# Side-chain replacements in a minibinder against a putative integrase-resolvase

The target site posed a mixed chemical problem: aromatic and aliphatic side chains lay beside glycine-containing loops and charged residues, so a binder had to cover nonpolar surface while accommodating polar groups. The target was the putative site-specific integrase-resolvase of *Haloechinothrix halophila*, possibly a single domain of it. All structures and binding outcomes described here were computed, and none was measured in an assay.

Target sequence: MSALLDDHGRLTKDEIESLPRVLTPSEFARLFGVGKSTVYDAIGTGRLPIEPIRIGNRWMFPTLPVIRLLGYEADRAAAEEGR

Starting minibinder, 94 residues: SEEDDARTQPPEFKSPENRRKAEEIIAIRRRYRRLARAAADDEAELYRTMRELRREMAPFIPDPELLIWTMLLMASVEHRIERLLRRIRRRRAQ

This is the structural model for those sequences.
Amino acid sequence: MSALLDDHGRLTKDEIESLPRVLTPSEFARLFGVGKSTVYDAIGTGRLPIEPIRIGNRWMFPTLPVIRLLGYEADRAAAEEGR
Amino acid sequence: SEEDDARTQPPEFKSPENRRKAEEIIAIRRRYRRLARAAADDEAELYRTMRELRREMAPFIPDPELLIWTMLLMASVEHRIERLLRRIRRRRAQ
Repeated sequence: MSALLDDHGRLTKDEIESLPRVLTPSEFARLFGVGKSTVYDAIGTGRLPIEPIRIGNRWMFPTLPVIRLLGYEADRAAAEEGR
Repeated sequence: SEEDDARTQPPEFKSPENRRKAEEIIAIRRRYRRLARAAADDEAELYRTMRELRREMAPFIPDPELLIWTMLLMASVEHRIERLLRRIRRRRAQ
């Protein structure tokens, strides 16, 4: 899980297809090349274009809207069908 | 937090122009973090700083490749400003 992104922040098709259906704030931070504190600060403002879901004491980001905004939608759709 | 700042690097954007814009967004974040810190006890200046931050980031928001990146970096400064404003208000309530 911790090696899903390279140093350039780019995902391969295989990495996109292996993403979980929801992302933790740590996973979200790694995807966008920012620190985890930046993600938590952004959640606190309520101004993110992806609305996180609260599950118990944890924030989670739905993966599909994130992939859609990054332009990888076609690759993830194929992966979802195979699950 | 220092480790978080040192690791801030834009994703590899498809557009070379957007890679350059990502560096501009980072520079805006740094400047406004500094301005917010300088204005930490000045409520009017913090509100002005927040408005100007949003104005400077606005041109990058319409581009879907830059959208989440821009909102993350802008929000990190907004959150800091909001905390400073709450501190000022708490002091006045005493």

In the starting model, binder helix 4 supplied most of the interface, including I68 and L72 around target F32. Each variant was made from the best design so far, called the parent. Below, target residues are labelled as such, and all others belong to the binder.

## D4N/P64M/M74R

With D4N/P64M/M74R in place, the binder was predicted to fall far short of the parent. D4 in helix 1 had rested against target G35 and hydrogen-bonded to target S37. In helix 4, P64 and M74 had only grazed target L69 and R47, respectively. The variant could not be placed reliably. Repulsion between R74 and target R47 may have contributed, but the replacements were not separated.

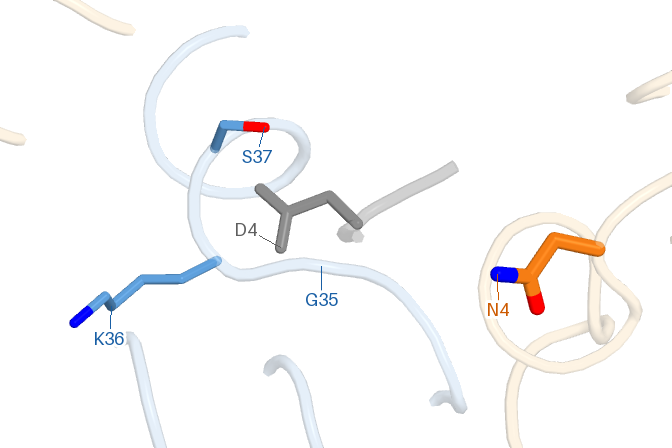
D4N is shown with target G35, K36 and S37, with the old side chain gray, the new one orange and target residues blue. Only one of the repeated predictions is pictured each time, with dashes for its possible hydrogen bonds; the text counts only contacts that most of the models share.

## K14R/L73Y

Variant K14R/L73Y was classed as strongly lowering predicted affinity. Loop residue K14 had made marginal contact with target G71, as had L73 in helix 4 with target V34. The first replacement kept the charge and the second added bulk. No dependable binding geometry emerged, and such light original contacts did not explain the loss.

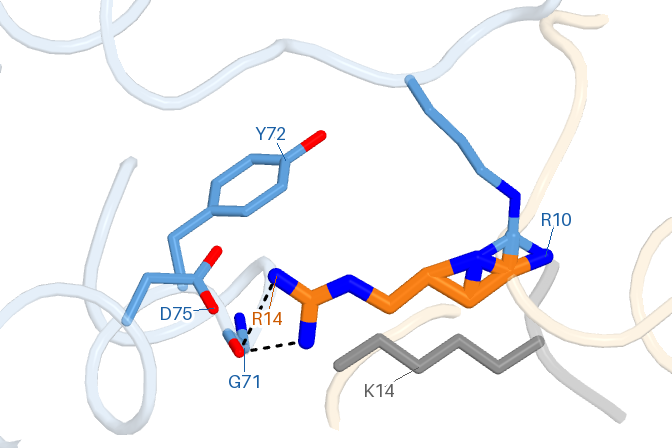
K14R is shown with target R10, G71, Y72 and D75.

## L67A/L72A

The change L67A/L72A made the modelled hold on the target much looser. In helix 4, L67 had covered target P49, while L72 had sat among target F28, F32, V39 and L48. The variant had no well-defined placement, plausibly because alanine was too short to fill this nonpolar surface. Each leucine's share of the loss remained unknown.

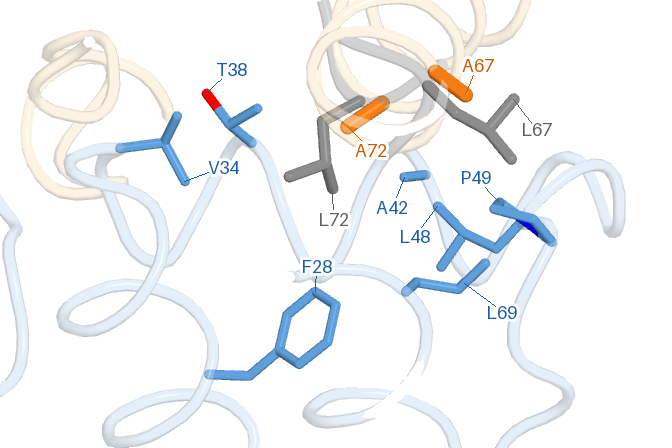
L67A and L72A are shown with target residues including F28, L48 and P49.

## Q9H/W69F/H79Y

With Q9H/W69F/H79Y in place, the binder was predicted to outbind the parent. Loop residue H9 kept the backbone hydrogen bond to target G33, and F69 in helix 4 lay against target V34, as tryptophan had. Farther along that helix, Y79 gave up histidine's hydrogen bond to target D41 but extended its packing from target D41 and G44 to target T45.

Elsewhere, E82 gained a salt bridge to target R47, M71 and E78 stopped packing against that arginine, and E12 lost its packing with target R10. Broader ring contact and the added charge pair may have helped, although no replacement could be credited alone. All three were carried forward.

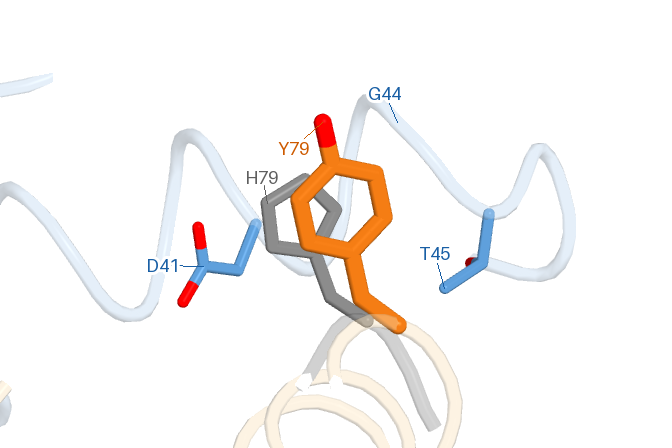
H79Y is shown with target D41, G44 and T45.

## R29G/M71Y

Variant R29G/M71Y was predicted to be affinity-enhancing. Glycine removed the hydrogen bond from R29 in helix 2 to target T38 and made no lasting contact. In helix 4, M71 had lain against target P49, whereas Y71 reached both target P49 and R47, perhaps because a flat ring suited the proline and the arginine's aliphatic stem. In the binder loop, F13 gained contact with target L70, and K14 with target G71 and Y72. The benefit could not be assigned to either replacement, and both entered the parent.

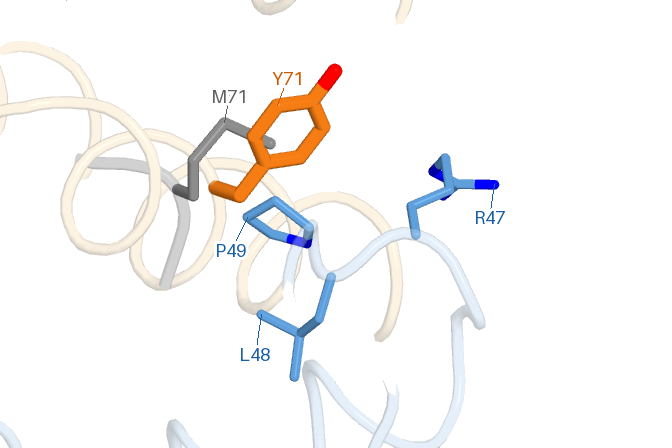
M71Y is shown with target R47, L48 and P49.

## K14F

The change K14F tightened the modelled hold on the target. K14 had contacted target G71 and Y72 and hydrogen-bonded to the backbone of that glycine, while F14 merely brushed target G9. However, neighboring F13 gained packing against target L11 and L31 and a backbone hydrogen bond to target R10. The benefit therefore seemed indirect, with a better-seated loop outweighing both the lost lysine contacts and the loss of Y71 packing against target R47. K14F was retained.

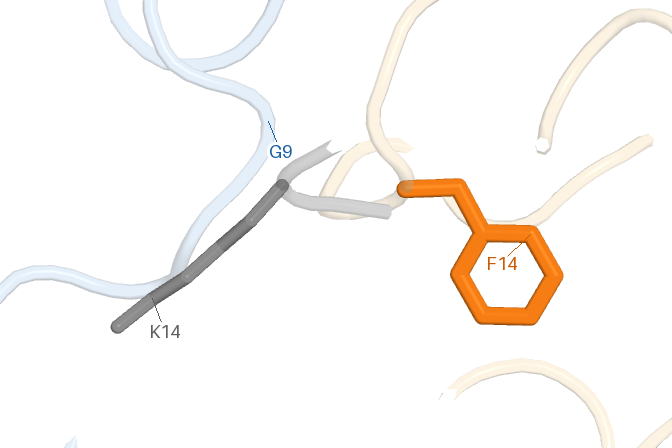
K14F is shown with target G9.

## R19I/Y79F/R80N

With R19I/Y79F/R80N in place, the binder was expected to bind far more weakly than the parent. Positions 19 in helix 2 and 80 in helix 4 had no persistent target contact before or after. The binder shifted, F79 lacked tyrosine's contacts with target D41, G44 and T45, and S76 left target T38. Removing two arginines altered the binder's charge, but the contacts did not reveal what caused the shift.

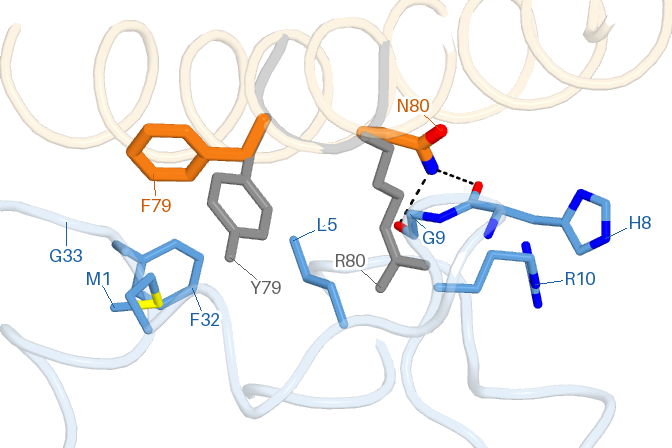
Y79F and R80N are shown with target residues including L5, R10 and F32.

## H9E/E12A

Variant H9E/E12A was classed as preserving predicted affinity. E9 lost histidine's packing against target G33 but kept the hydrogen bond between their backbones, which involved no side-chain atoms. E12, in the same loop, had only skimmed target S2 and L5, and A12 made no stable contact. Both original side chains thus seemed to contribute little. The parent was kept.

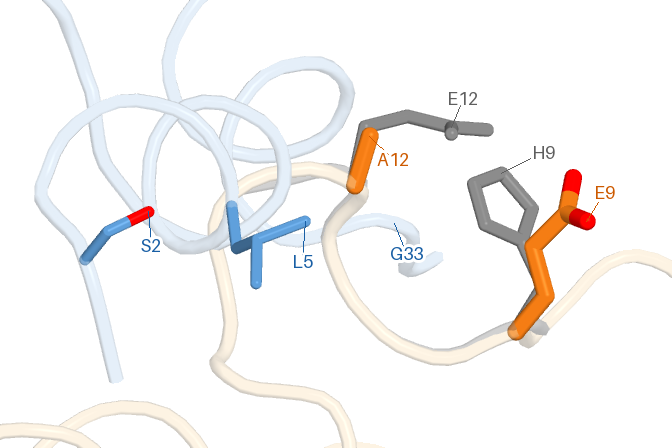
H9E and E12A are shown with target S2, L5 and G33.

## L72I

The change L72I left the modelled hold neither tighter nor looser. Isoleucine stayed against target F28 and F32 and exchanged contacts with target V39 and L48 for target V34. This patch apparently accepted different branching when nonpolar volume was conserved. The replacement was not adopted.

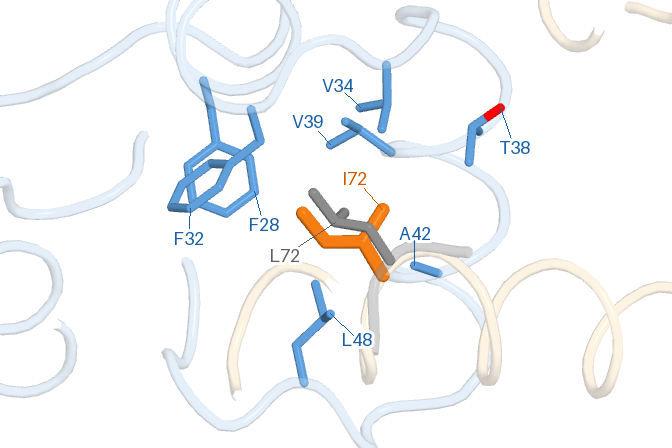
L72I is shown with target residues including F28, F32, V34, V39 and L48.

## R54W/F69L/Y79F

With R54W/F69L/Y79F in place, the binder was predicted to underperform the parent by a wide margin. R54W in helix 3 removed a positive charge near target R47, but the tryptophan found no regular partner. L69 kept phenylalanine's contact with target F32 and lost target V34, while F79 preserved tyrosine's packing.

R33 gained a salt bridge and S76 a hydrogen bond, both to target D41. Meanwhile, D4 and H9 lost their packing against target G35 and G33, and F13 lost its backbone bond to target R10. Poorer seating of the binder's N-terminal segment, perhaps linked to losing the ring at position 69, was one possible explanation.

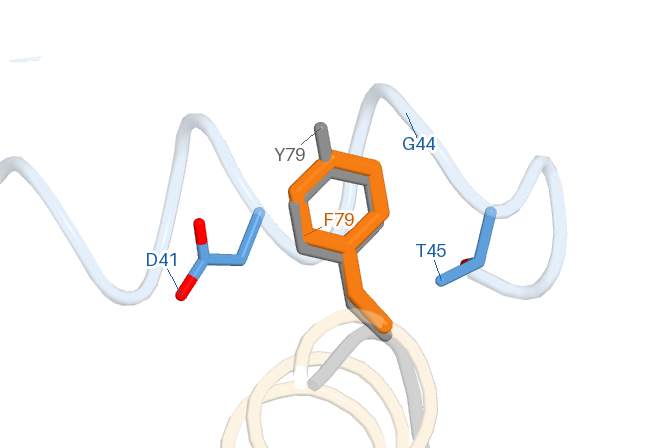
Y79F is shown with target D41, G44 and T45.

## H9R

Variant H9R was computed to be affinity-preserving. Like glutamate before it, arginine retained the backbone hydrogen bond to target G33 without histidine's packing. Tolerance of both charges suggested that this loop position worked mainly through its backbone. The parent kept H9.

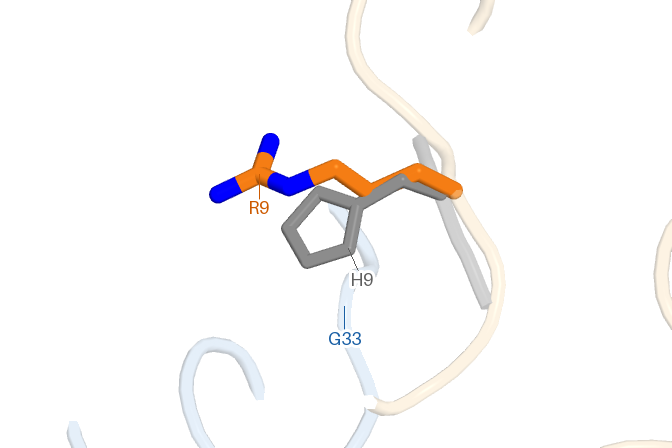
H9R is shown with target G33.

## D4N/I68Y/S76R

The change D4N/I68Y/S76R greatly loosened the predicted hold. I68 had nestled among target F28, F32, I50, V66 and L69, while D4 had touched target G35 and S76 target T38. No reliable complex was obtained. Tyrosine may have been too large and polar for the hydrophobic pocket, or arginine too long for position 76. D4N, also present in an earlier unfavorable combination, could not be excluded.

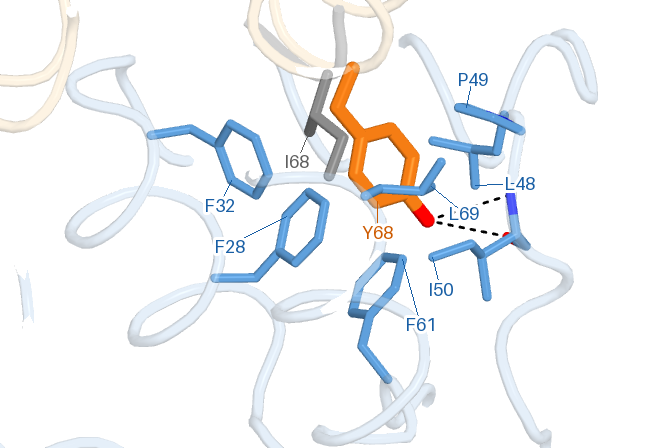
I68Y is shown with target residues including F28, F32, I50 and L69.

## F13E/E82D

With F13E/E82D in place, the binder was predicted to underperform the parent. F13 had contacted target L5, L11, L31, F32 and L70 and formed a backbone hydrogen bond to target R10. E13 only leaned against that arginine. In helix 4, D82 maintained the salt bridge to target R47, and E78 regained packing there. Offering a carboxylate to a nonpolar cluster seemed the likelier cause, although F13E was not examined alone.

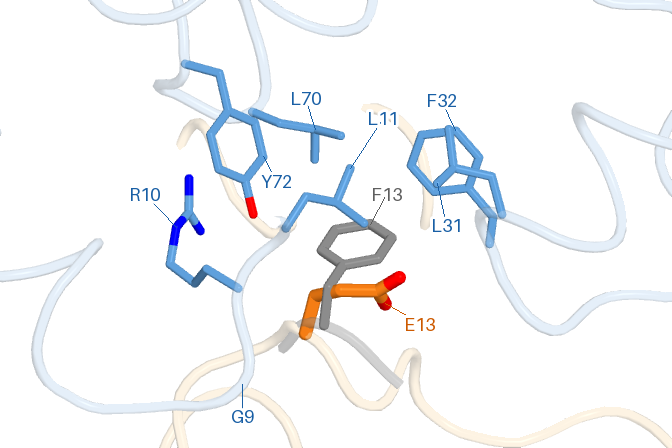
F13E is shown with target residues including R10, L11, L31, F32 and L70.

## S1D/H9Y/R19M

Variant S1D/H9Y/R19M was classed as sharply lowering predicted affinity. The binder adopted a different binding mode. Y9 packed against and hydrogen-bonded to target E27 instead of target G33, and position 19, previously free, met target R30. At the N terminus, D1 lost serine's faint contact with target S37. The new contacts apparently did not compensate for the original arrangement, and which replacement drove the move was unclear.

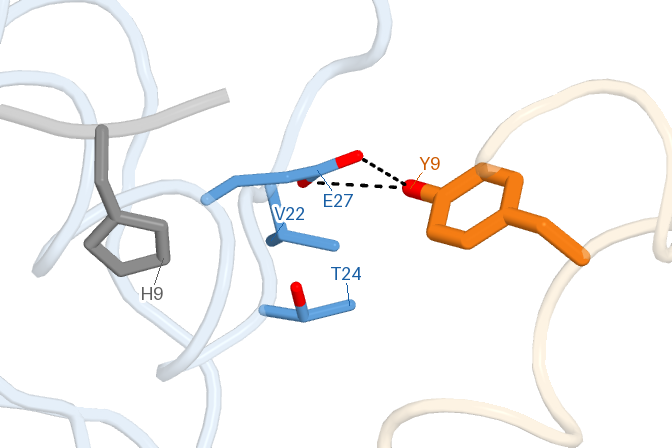
H9Y is shown with target V22, T24 and E27.

## Y79F

The change Y79F left the computed hold about the same. Phenylalanine covered target D41, G44 and T45 as tyrosine had, and E65 gained a salt bridge to target R10. The hydroxyl thus appeared dispensable, suggesting that the earlier losses involving Y79F arose from the accompanying replacements or their combination with it. The parent retained Y79.

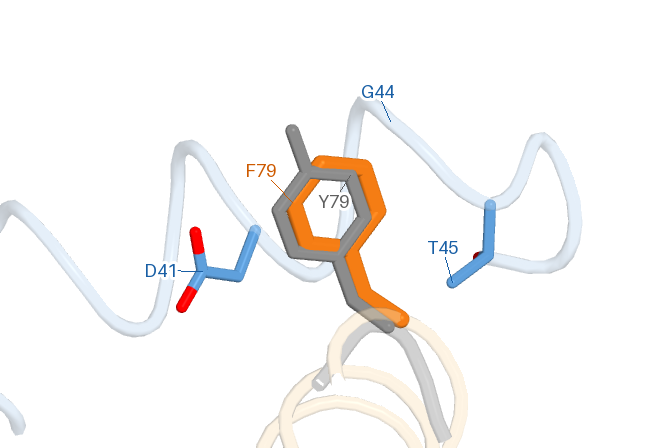
Y79F is shown with target D41, G44 and T45.

## F14Q/P64D/E78Y

With F14Q/P64D/E78Y in place, predicted binding fell far below that of the parent. E78 in helix 4 had formed a salt bridge to target R47, while F14 had lightly touched target G9, and P64 target L69 and L70. The variant's placement was uncertain. The lost charge pair, a new carboxylate beside leucines and a disturbed loop were all possible causes.

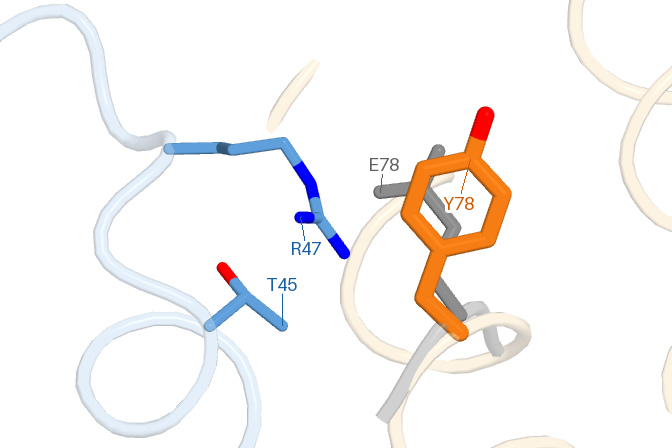
E78Y is shown with target T45 and R47.

## The resulting design and the target's preferences

The best design carried Q9H/K14F/R29G/W69F/M71Y/H79Y. Its interface was modelled with confidence, and it was predicted to bind far better than the starting design.

Final sequence: SEEDDARTHPPEFFSPENRRKAEEIIAIGRRYRRLARAAADDEAELYRTMRELRREMAPFIPDPELLIFTYLLMASVEYRIERLLRRIRRRRAQ

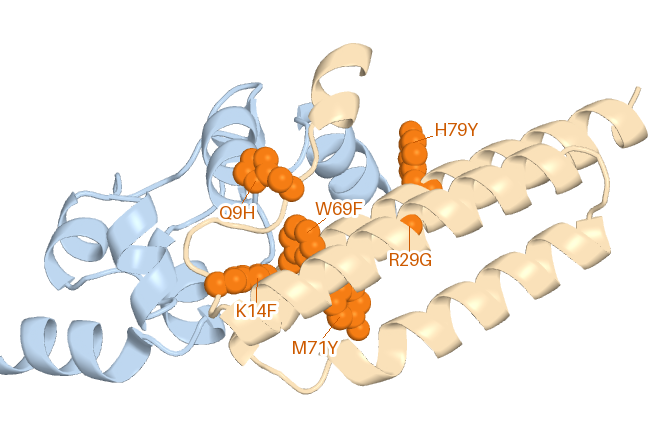
The whole final complex is shown with the target pale blue, the binder pale orange and side chains that differ from the start as orange spheres.

The predictions favored a nonpolar face on helix 4 against target F28, F32 and V34, formed by isoleucine at 68, an aromatic ring at 69 and leucine or isoleucine at 72. Beside it, L67 and Y71 covered target P49, A75 met target A42 and T45, and either tyrosine or phenylalanine served at 79. Acidic residues at 78 and 82 paired with target R47. The binder loop supplied a second anchor, with F13 in the target's leucine-rich cluster, phenylalanine preferred over lysine at 14, and a backbone bond from position 9 to target G33 that tolerated either charge.

The predictions disfavored combinations that shortened L67 and L72, put larger polar side chains at 68 and 76, charged position 13, or removed the ring at 69 or the acid at 78. Some combinations at positions with little direct contact, including 19 and 73, also fared badly. Because each of these losses involved several replacements, they marked combinations to avoid more firmly than individual residues.